Minibinder interface on a bacterial CBS domain-containing protein

The binder covers a largely helical surface of this bacterial CBS domain-containing protein. One target helix presents arginines and a histidine beside nonpolar side chains, a second, near the C-terminus, is rich in aromatic residues, and a few loop residues border the site. The binder is an 88-residue minibinder that meets this surface with three helices.

Target sequence: MMMTVESIMECHVTTILDTSCLRDVWKLFSQKKFNSAPVIDKNKHLIGILTKEDMLQLLYPDYRAYVSDIGIENNALEEDKEFMSMMKKRVSEVMNKNVIHTHKQTSIMRALGRMIAHRVNQLPVVDDENHVLGIITKGKIFAGLYQYHRSLFKKKLK

Starting binder sequence: MLDDDDDDDLEYDSERYKFFIQPIVEDLEVEIKAIKKDPDFDDDDKKELKVLKKLLKLLQLLKKLFVKNGVPFTEEVFLSLLFKVFNQ

This is the structural model for those sequences.
Amino acid sequence: MMMTVESIMECHVTTILDTSCLRDVWKLFSQKKFNSAPVIDKNKHLIGILTKEDMLQLLYPDYRAYVSDIGIENNALEEDKEFMSMMKKRVSEVMNKNVIHTHKQTSIMRALGRMIAHRVNQLPVVDDENHVLGIITKGKIFAGLYQYHRSLFKKKLK
Amino acid sequence: MLDDDDDDDLEYDSERYKFFIQPIVEDLEVEIKAIKKDPDFDDDDKKELKVLKKLLKLLQLLKKLFVKNGVPFTEEVFLSLLFKVFNQ
Repeated sequence: MMMTVESIMECHVTTILDTSCLRDVWKLFSQKKFNSAPVIDKNKHLIGILTKEDMLQLLYPDYRAYVSDIGIENNALEEDKEFMSMMKKRVSEVMNKNVIHTHKQTSIMRALGRMIAHRVNQLPVVDDENHVLGIITKGKIFAGLYQYHRSLFKKKLK
Repeated sequence: MLDDDDDDDLEYDSERYKFFIQPIVEDLEVEIKAIKKDPDFDDDDKKELKVLKKLLKLLQLLKKLFVKNGVPFTEEVFLSLLFKVFNQ
């Protein structure tokens, strides 16, 4: 019998409000070593997700090809101004609103299939009212499969 | 008996497949059937179904490669293959 999302999900999830500014989220990601956070509204409903990669793409656009063609030396100064401007934006302005999620009774193989199919490394876990219960990751699935199957092998090692 | 080397190598054959892979294969087959029976089958379900079928084929090929050909199927090999599958 395959394990469910509930058995391996992380229940202590840091969420962010859609009204938060990006500066606070950037600080959170830098300090807490998160790679993503579910975004909630004032009623605690899941309405988006924001990843560290999303933040990096917003703050440091790839201008290397552009610079090689134009020779813009002012990009470092303009990046500082653009960085400060982006840090004032609200999460709702930049978040991914197409949030792929899962439920606690879902099998971990179905959750993994969803992660692979949609090219995400984690899924928020929600209840029927769309409240965030936790988060499951590819890493949690891998660790769960490893731990389960390793217990089957300990018998033979002795 | 001269040595217990079979603890290291022979545990990788059909018994290893039964303990490690077969329950995953069975769960994938259940999930694949469940998605096909959903009358509200949508484009996300199509994407997920293709992934689950690919995972199933990869796990069934492990049986052919490691059990029938006598190649040792170590715990380290199993975890490496799962890691490769998970990081596609």

All structures and outcomes here are computed, with the effect of each change inferred from a modelled interface and never measured. Each trial modifies the parent sequence, meaning the best design up to that point. Replaced residues always belong to the binder, and the residues they contact belong to the target.

Trial 1. Glutamate goes in place of Leu52, which sits in the binder's second helix and only grazes Met109, Arg110 and Gly113. Predicted affinity decreases sharply, and no reliable complex emerges. Such light contact does not explain the loss, so the leucine may matter for the binder's own packing.

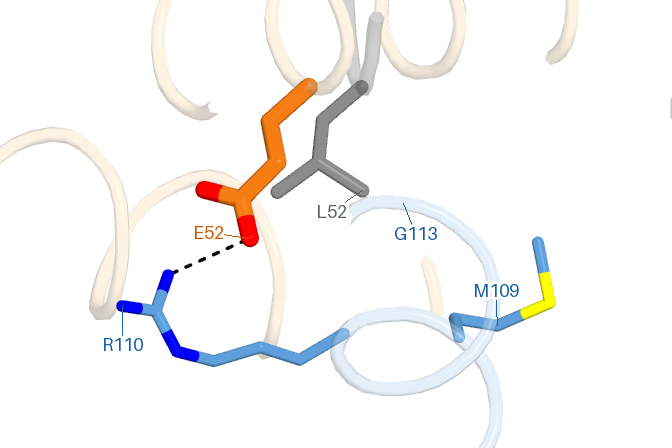
Glutamate in place of Leu52 near target Met109, Arg110 and Gly113, with the old side chain gray, the new one orange and target residues blue. Only one of the repeated predictions is pictured each time, with dashes for its possible hydrogen bonds; the text counts only contacts that most of the models share.

Trial 2. The first helix takes tyrosine in place of Arg16, phenylalanine in place of Asp27 and aspartate in place of Ile35. The old residues rest against Phe153, Met2 and Arg110, respectively. The set is computed to be unfavorable. Tyr16 keeps Phe153, Phe27 reaches Met109 and Leu145, and Asp35 forms a salt bridge with Arg110. However, the binder shifts and loses contacts with Met2, His118 and Ile141, which may outweigh these local gains.

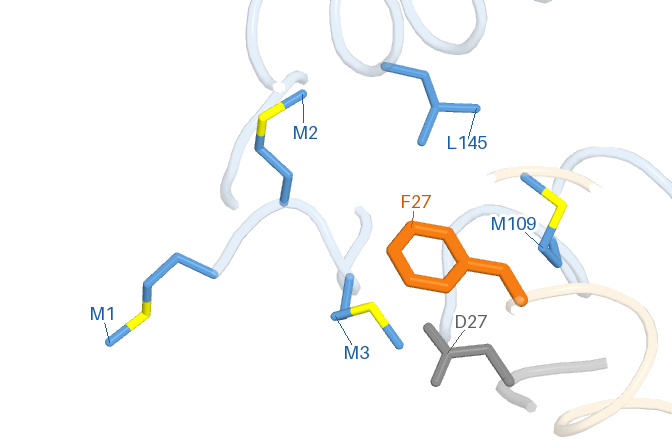
Phenylalanine in place of Asp27, with target Met2, Met109 and Leu145.

Trial 3. Arginine goes in place of Asp27, phenylalanine in place of Lys47 and tyrosine in place of Phe86. Asp27 touches Met2, and Lys47 brushes Ala117 and His118. Phe86, in the third helix, nestles among Leu112, Ile141, Phe142 and Leu145, with a backbone hydrogen bond to Lys138. Predicted affinity decreases greatly, leaving the binder's placement uncertain. A hydroxyl may suit that nonpolar pocket poorly, although either other replacement could be responsible.

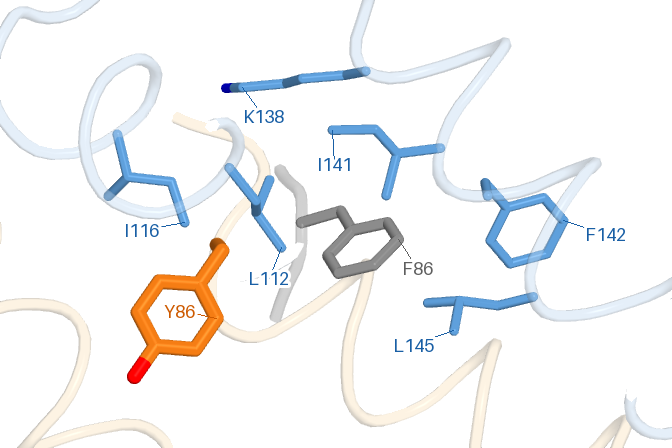
Tyrosine in place of Phe86, overlaid on the parent pose, with target Leu112, Ile141, Phe142 and Leu145.

Trial 4. Lysine in place of Leu28 changes a first-helix residue that lies against Met109. This is computed to be strongly unfavorable, with no dependable binding mode. The likely cost is a positive charge pressed against a nonpolar methionine, close to the target's Arg110.

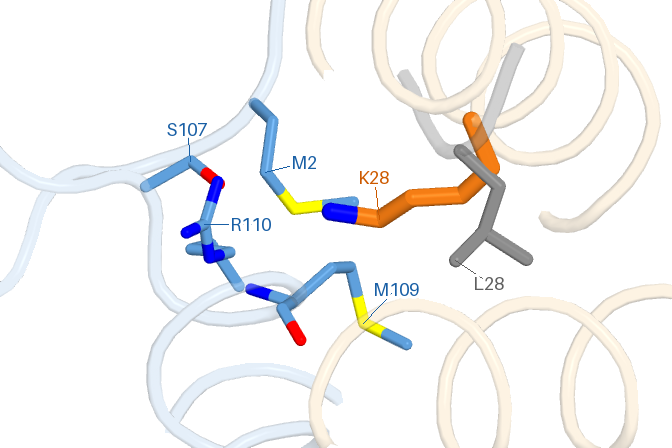
Lysine in place of Leu28, overlaid on the parent pose, with target Met109 and Arg110.

Trial 5. This variant has phenylalanine in place of Asp44, which touches His118, and tyrosine in place of both the lightly engaged Leu52 and the pocket residue Phe86. Predicted affinity decreases steeply, and the complex is poorly defined. The larger rings at 52 and 86 could each cause crowding, but their effects cannot be separated from the change at 44.

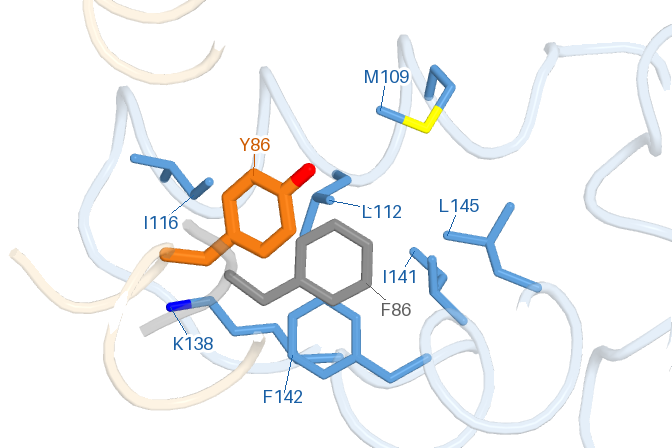
Tyrosine in place of Phe86, with target Leu112, Ile141, Phe142 and Leu145.

Trial 6. Alanine in place of Leu52 trims the side chain beside Met109, Arg110 and Gly113. The replacement is computed to be highly unfavorable and yields no credible docked structure. Alanine adds no charge and favors helices, so the loss of leucine's nonpolar bulk is the probable cause.

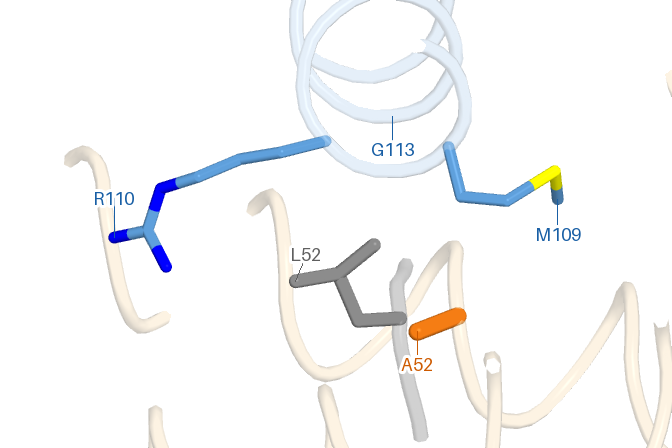
Alanine in place of Leu52, with target Met109, Arg110 and Gly113.

Trial 7. Valine goes in place of Asp44, lysine in place of Leu82 and tyrosine in place of Phe86. Asp44 meets His118, Leu82 skims Phe142, and Phe86 occupies the adjoining pocket. A large decrease in predicted affinity follows, without a trustworthy pose. Adding a charge and a hydroxyl to the third helix's nonpolar face is a plausible cause, though no single replacement can be blamed.

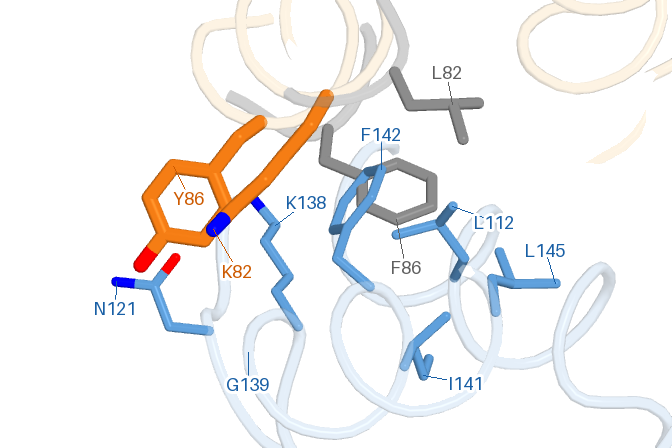
Tyrosine in place of Phe86 and lysine in place of Leu82, with target Lys138, Ile141, Phe142 and Leu145.

Trial 8. The replacements are phenylalanine in place of Arg16, aspartate in place of Phe20 and phenylalanine in place of Ile35, whose respective partners are Phe153, His149 and Arg110. Predicted affinity decreases. Phe35 still lies on Arg110, but Phe16 and Asp20 hardly reach their partners. The binder's Phe19 picks up His149, while its Ile24 loses Met2. Thinner coverage of the target's aromatic helix may account for the result.

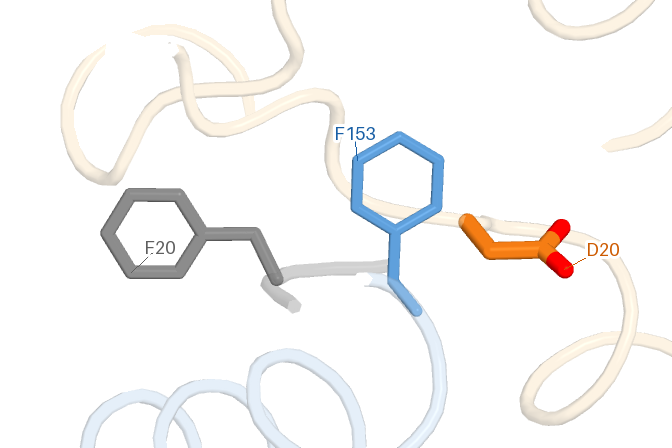
Aspartate in place of Phe20, with the parent binder overlaid on the new pose and target Phe153.

Trial 9. Phenylalanine goes in place of Ile24, tyrosine in place of Glu48 and serine in place of Val51. Ile24 contacts Met2 and Met109, and Val51 covers Gly113, Ile116 and Ala117. Glu48 makes salt bridges with Arg110 and Arg114 and a hydrogen bond to His118. The combination is computed to be very unfavorable, with no settled binding geometry. It removes both an acid from a basic patch and a nonpolar side chain from a nonpolar one, and either loss could matter.

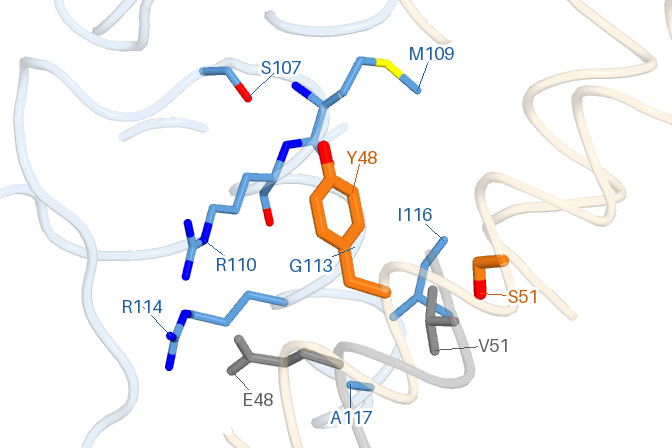
Tyrosine in place of Glu48 and serine in place of Val51, with target Arg110, Gly113, Arg114, Ile116 and Ala117.

Trial 10. Tryptophan in place of Glu48 is the only change, at the position facing Arg110, Arg114 and His118. Predicted affinity decreases drastically, and the model finds no convincing placement. The indole cannot form salt bridges and may be too large here, which suggests a need for a compact, negatively charged group.

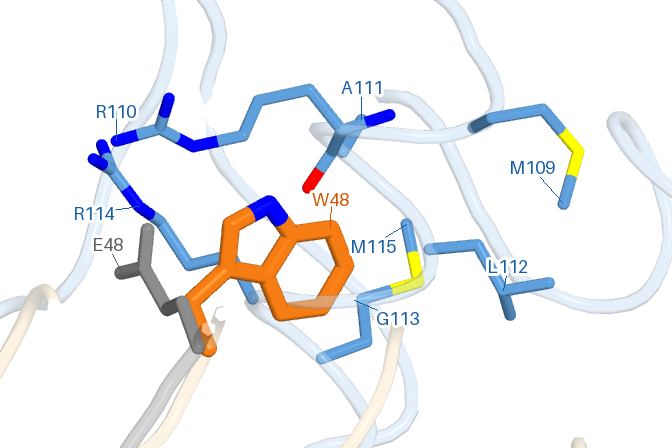
Tryptophan in place of Glu48, overlaid on the parent pose, with target Arg110, Gly113 and Arg114.

Trial 11. This variant carries tyrosine in place of Phe20, asparagine in place of Glu31 and lysine in place of Val51. Phe20 touches His149, Glu31 pairs with Arg110 and hydrogen-bonds to Ser107, and Val51 covers the patch around Gly113. The changes are computed to be severely unfavorable, and the docking is unreliable. Removing an acid and adding a base beside the target's arginines probably hurts, but the individual effects are unresolved.

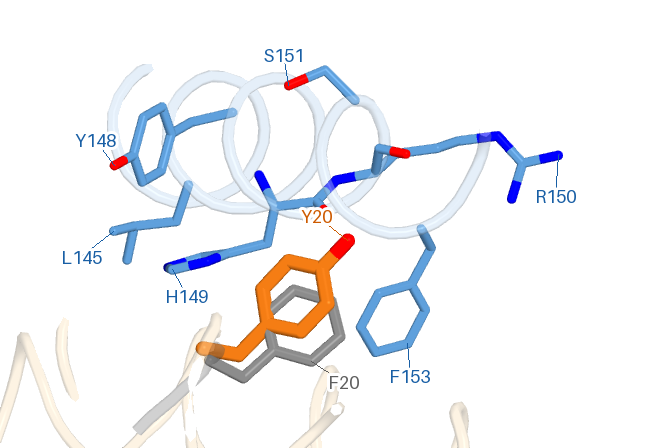
Tyrosine in place of Phe20, overlaid on the parent pose, with target Leu145, Tyr148, His149 and Phe153.

Trial 12. Threonine in place of Leu52 puts a small, branched, polar residue at the fringe of Met109, Arg110 and Gly113. Predicted affinity decreases markedly, with no well-defined complex. Together with the glutamate, alanine and tyrosine variants, this suggests that leucine's particular size and nonpolar shape support the binder's second helix.

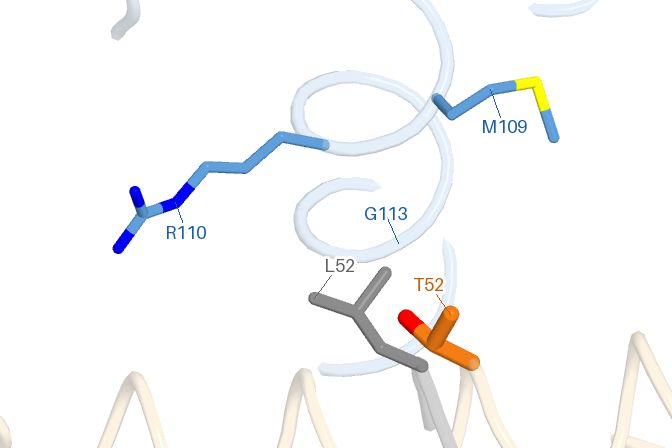
Threonine in place of Leu52, with target Met109, Arg110 and Gly113.

Trial 13. Leucine goes in place of Ile35, tyrosine in place of Asp44 and aspartate in place of Glu48. Ile35 rests on Arg110, Asp44 touches His118, and Glu48 engages both of these and Arg114. Predicted affinity increases, and this variant becomes the parent sequence. Leu35 stays on Arg110, while Tyr44 lies against Ile100 and His118 and hydrogen-bonds to Asn98. Asp48 gives up Arg110 but keeps Arg114 and His118. Elsewhere on the binder, Asp45 gains a salt bridge with Arg114, Lys47 settles onto His118, and Phe86 loses its backbone hydrogen bond. Extending the interface to the target's loop while keeping an acid at 48 may explain the gain, but the credit belongs to the set.

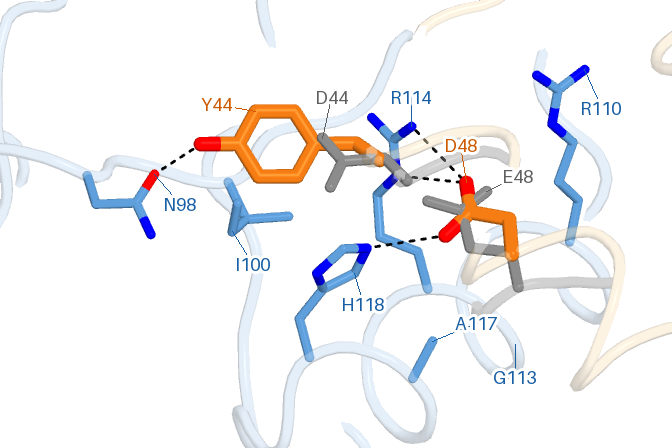
Aspartate in place of Glu48 and tyrosine in place of Asp44, with target Asn98, Ile100, Arg114 and His118.

Trial 14. Histidine in place of Lys47 alters a second-helix residue that now leans on His118. It is computed to be strongly unfavorable. His47 makes only glancing contact with Ala117 and His118, and the binder's Phe78 loses Tyr146, although Phe86 regains its backbone bond to Lys138. Lysine's long, flexible chain may follow this surface better than a short, rigid ring.

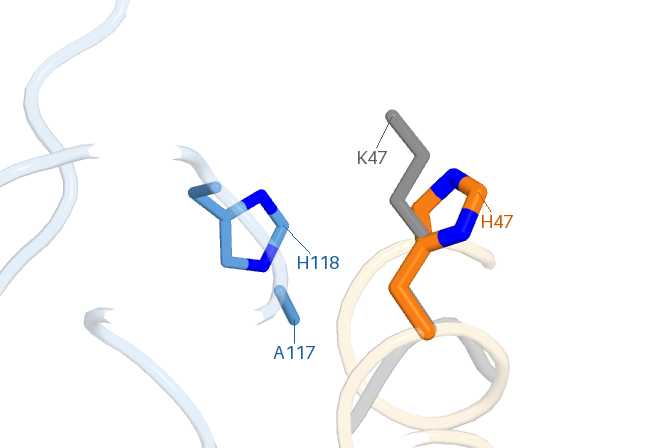
Histidine in place of Lys47, with target Ala117 and His118.

Trial 15. Leucine goes in place of Ile24, a first-helix residue that contacts Met109 in the current parent. The replacement is computed to be favorable and is carried into the parent sequence. Leu24 reaches both Met2 and Met109, although the binder's Asp45 loses its salt bridge with Arg110 and its Gln88 leaves Ile116. Moving the branch point outward probably fits the methionines better, and leucine's greater helix preference may also help.

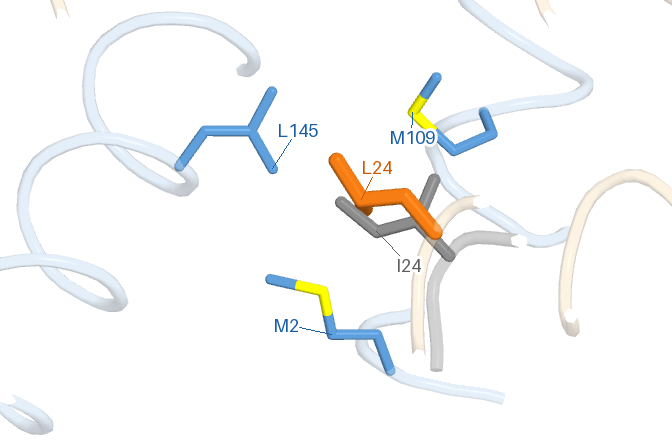
Leucine in place of Ile24, with target Met2, Met109 and Leu145.

Trial 16. The first helix receives lysine in place of Arg16, methionine in place of Phe19 and histidine in place of Phe20. Arg16 touches Phe153, Phe19 lies on Leu152 with a backbone hydrogen bond to Tyr148, and Phe20 contacts Leu145, Tyr148, His149 and Leu152. Predicted affinity is essentially unchanged, so the parent stays. Lys16 scarcely reaches Phe153, and Met19 keeps only Leu152. His20 hydrogen-bonds to His149 and touches Leu152 and Phe153, so new polar contact may offset the lost packing.

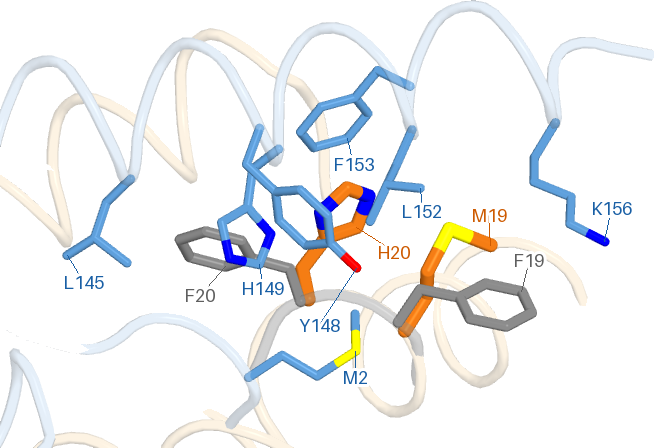
Histidine in place of Phe20 and methionine in place of Phe19, with target Tyr148, His149, Leu152 and Phe153.

Trial 17. Phenylalanine in place of Leu79 enlarges a third-helix residue that rests on Tyr146. Predicted affinity decreases substantially. Phe79 contacts Phe142 instead, the binder's Glu75 and Phe78 both lose Tyr146, and its Phe19 leaves Leu152. Despite new contacts with Leu145 and Ile116, the ring appears to disrupt the fit around Tyr146.

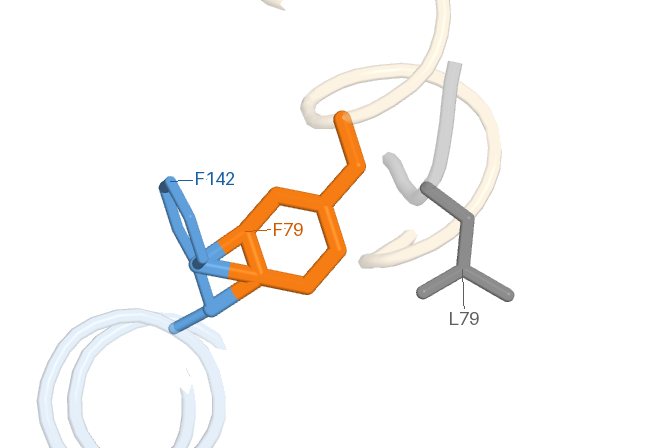
Phenylalanine in place of Leu79, with the parent binder overlaid on the new pose and target Phe142.

The best design comes from trial 15 and carries Leu24, Leu35, Tyr44 and Asp48. Its interface is modelled with confidence, and its predicted affinity is far higher than that of the starting binder.

Final binder sequence: MLDDDDDDDLEYDSERYKFFIQPLVEDLEVEIKALKKDPDFDDYDKKDLKVLKKLLKLLQLLKKLFVKNGVPFTEEVFLSLLFKVFNQ

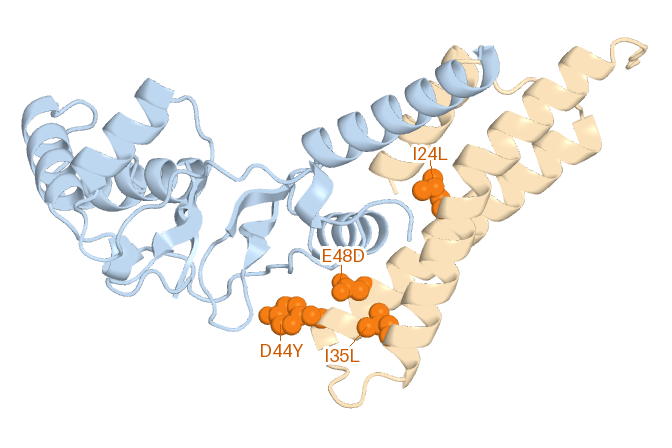
The final complex, with the target pale blue, the binder pale orange and side chains that differ from the start as orange spheres.

The predictions favor acids facing the target's basic patch, with binder Glu31 on Arg110 and Asp45 and Asp48 on Arg114. Beside them, Lys47 lies on His118 and Tyr44 reaches Asn98 and Ile100, although Tyr44 and Asp48 are supported only as a set with Leu35. The target's Met2 and Met109 suit leucine at binder position 24, with Leu28 also on Met109. Leu52 is worth keeping despite its slight contact.

The remaining interface is largely nonpolar. Binder Val51 covers Gly113, Ile116 and Ala117, Leu79 meets Tyr146, and Phe86 fills the pocket formed by Leu112, Ile141, Phe142 and Leu145. Binder positions 16, 19 and 20 appear more tolerant, with histidine a possible alternative to Phe20.

The predictions argue against lysine at 28, histidine at 47, tryptophan at 48, phenylalanine at 79 and every replacement tried at 52. Polar residues at 51 and tyrosine at 86 also warrant caution, though they appear only alongside other changes.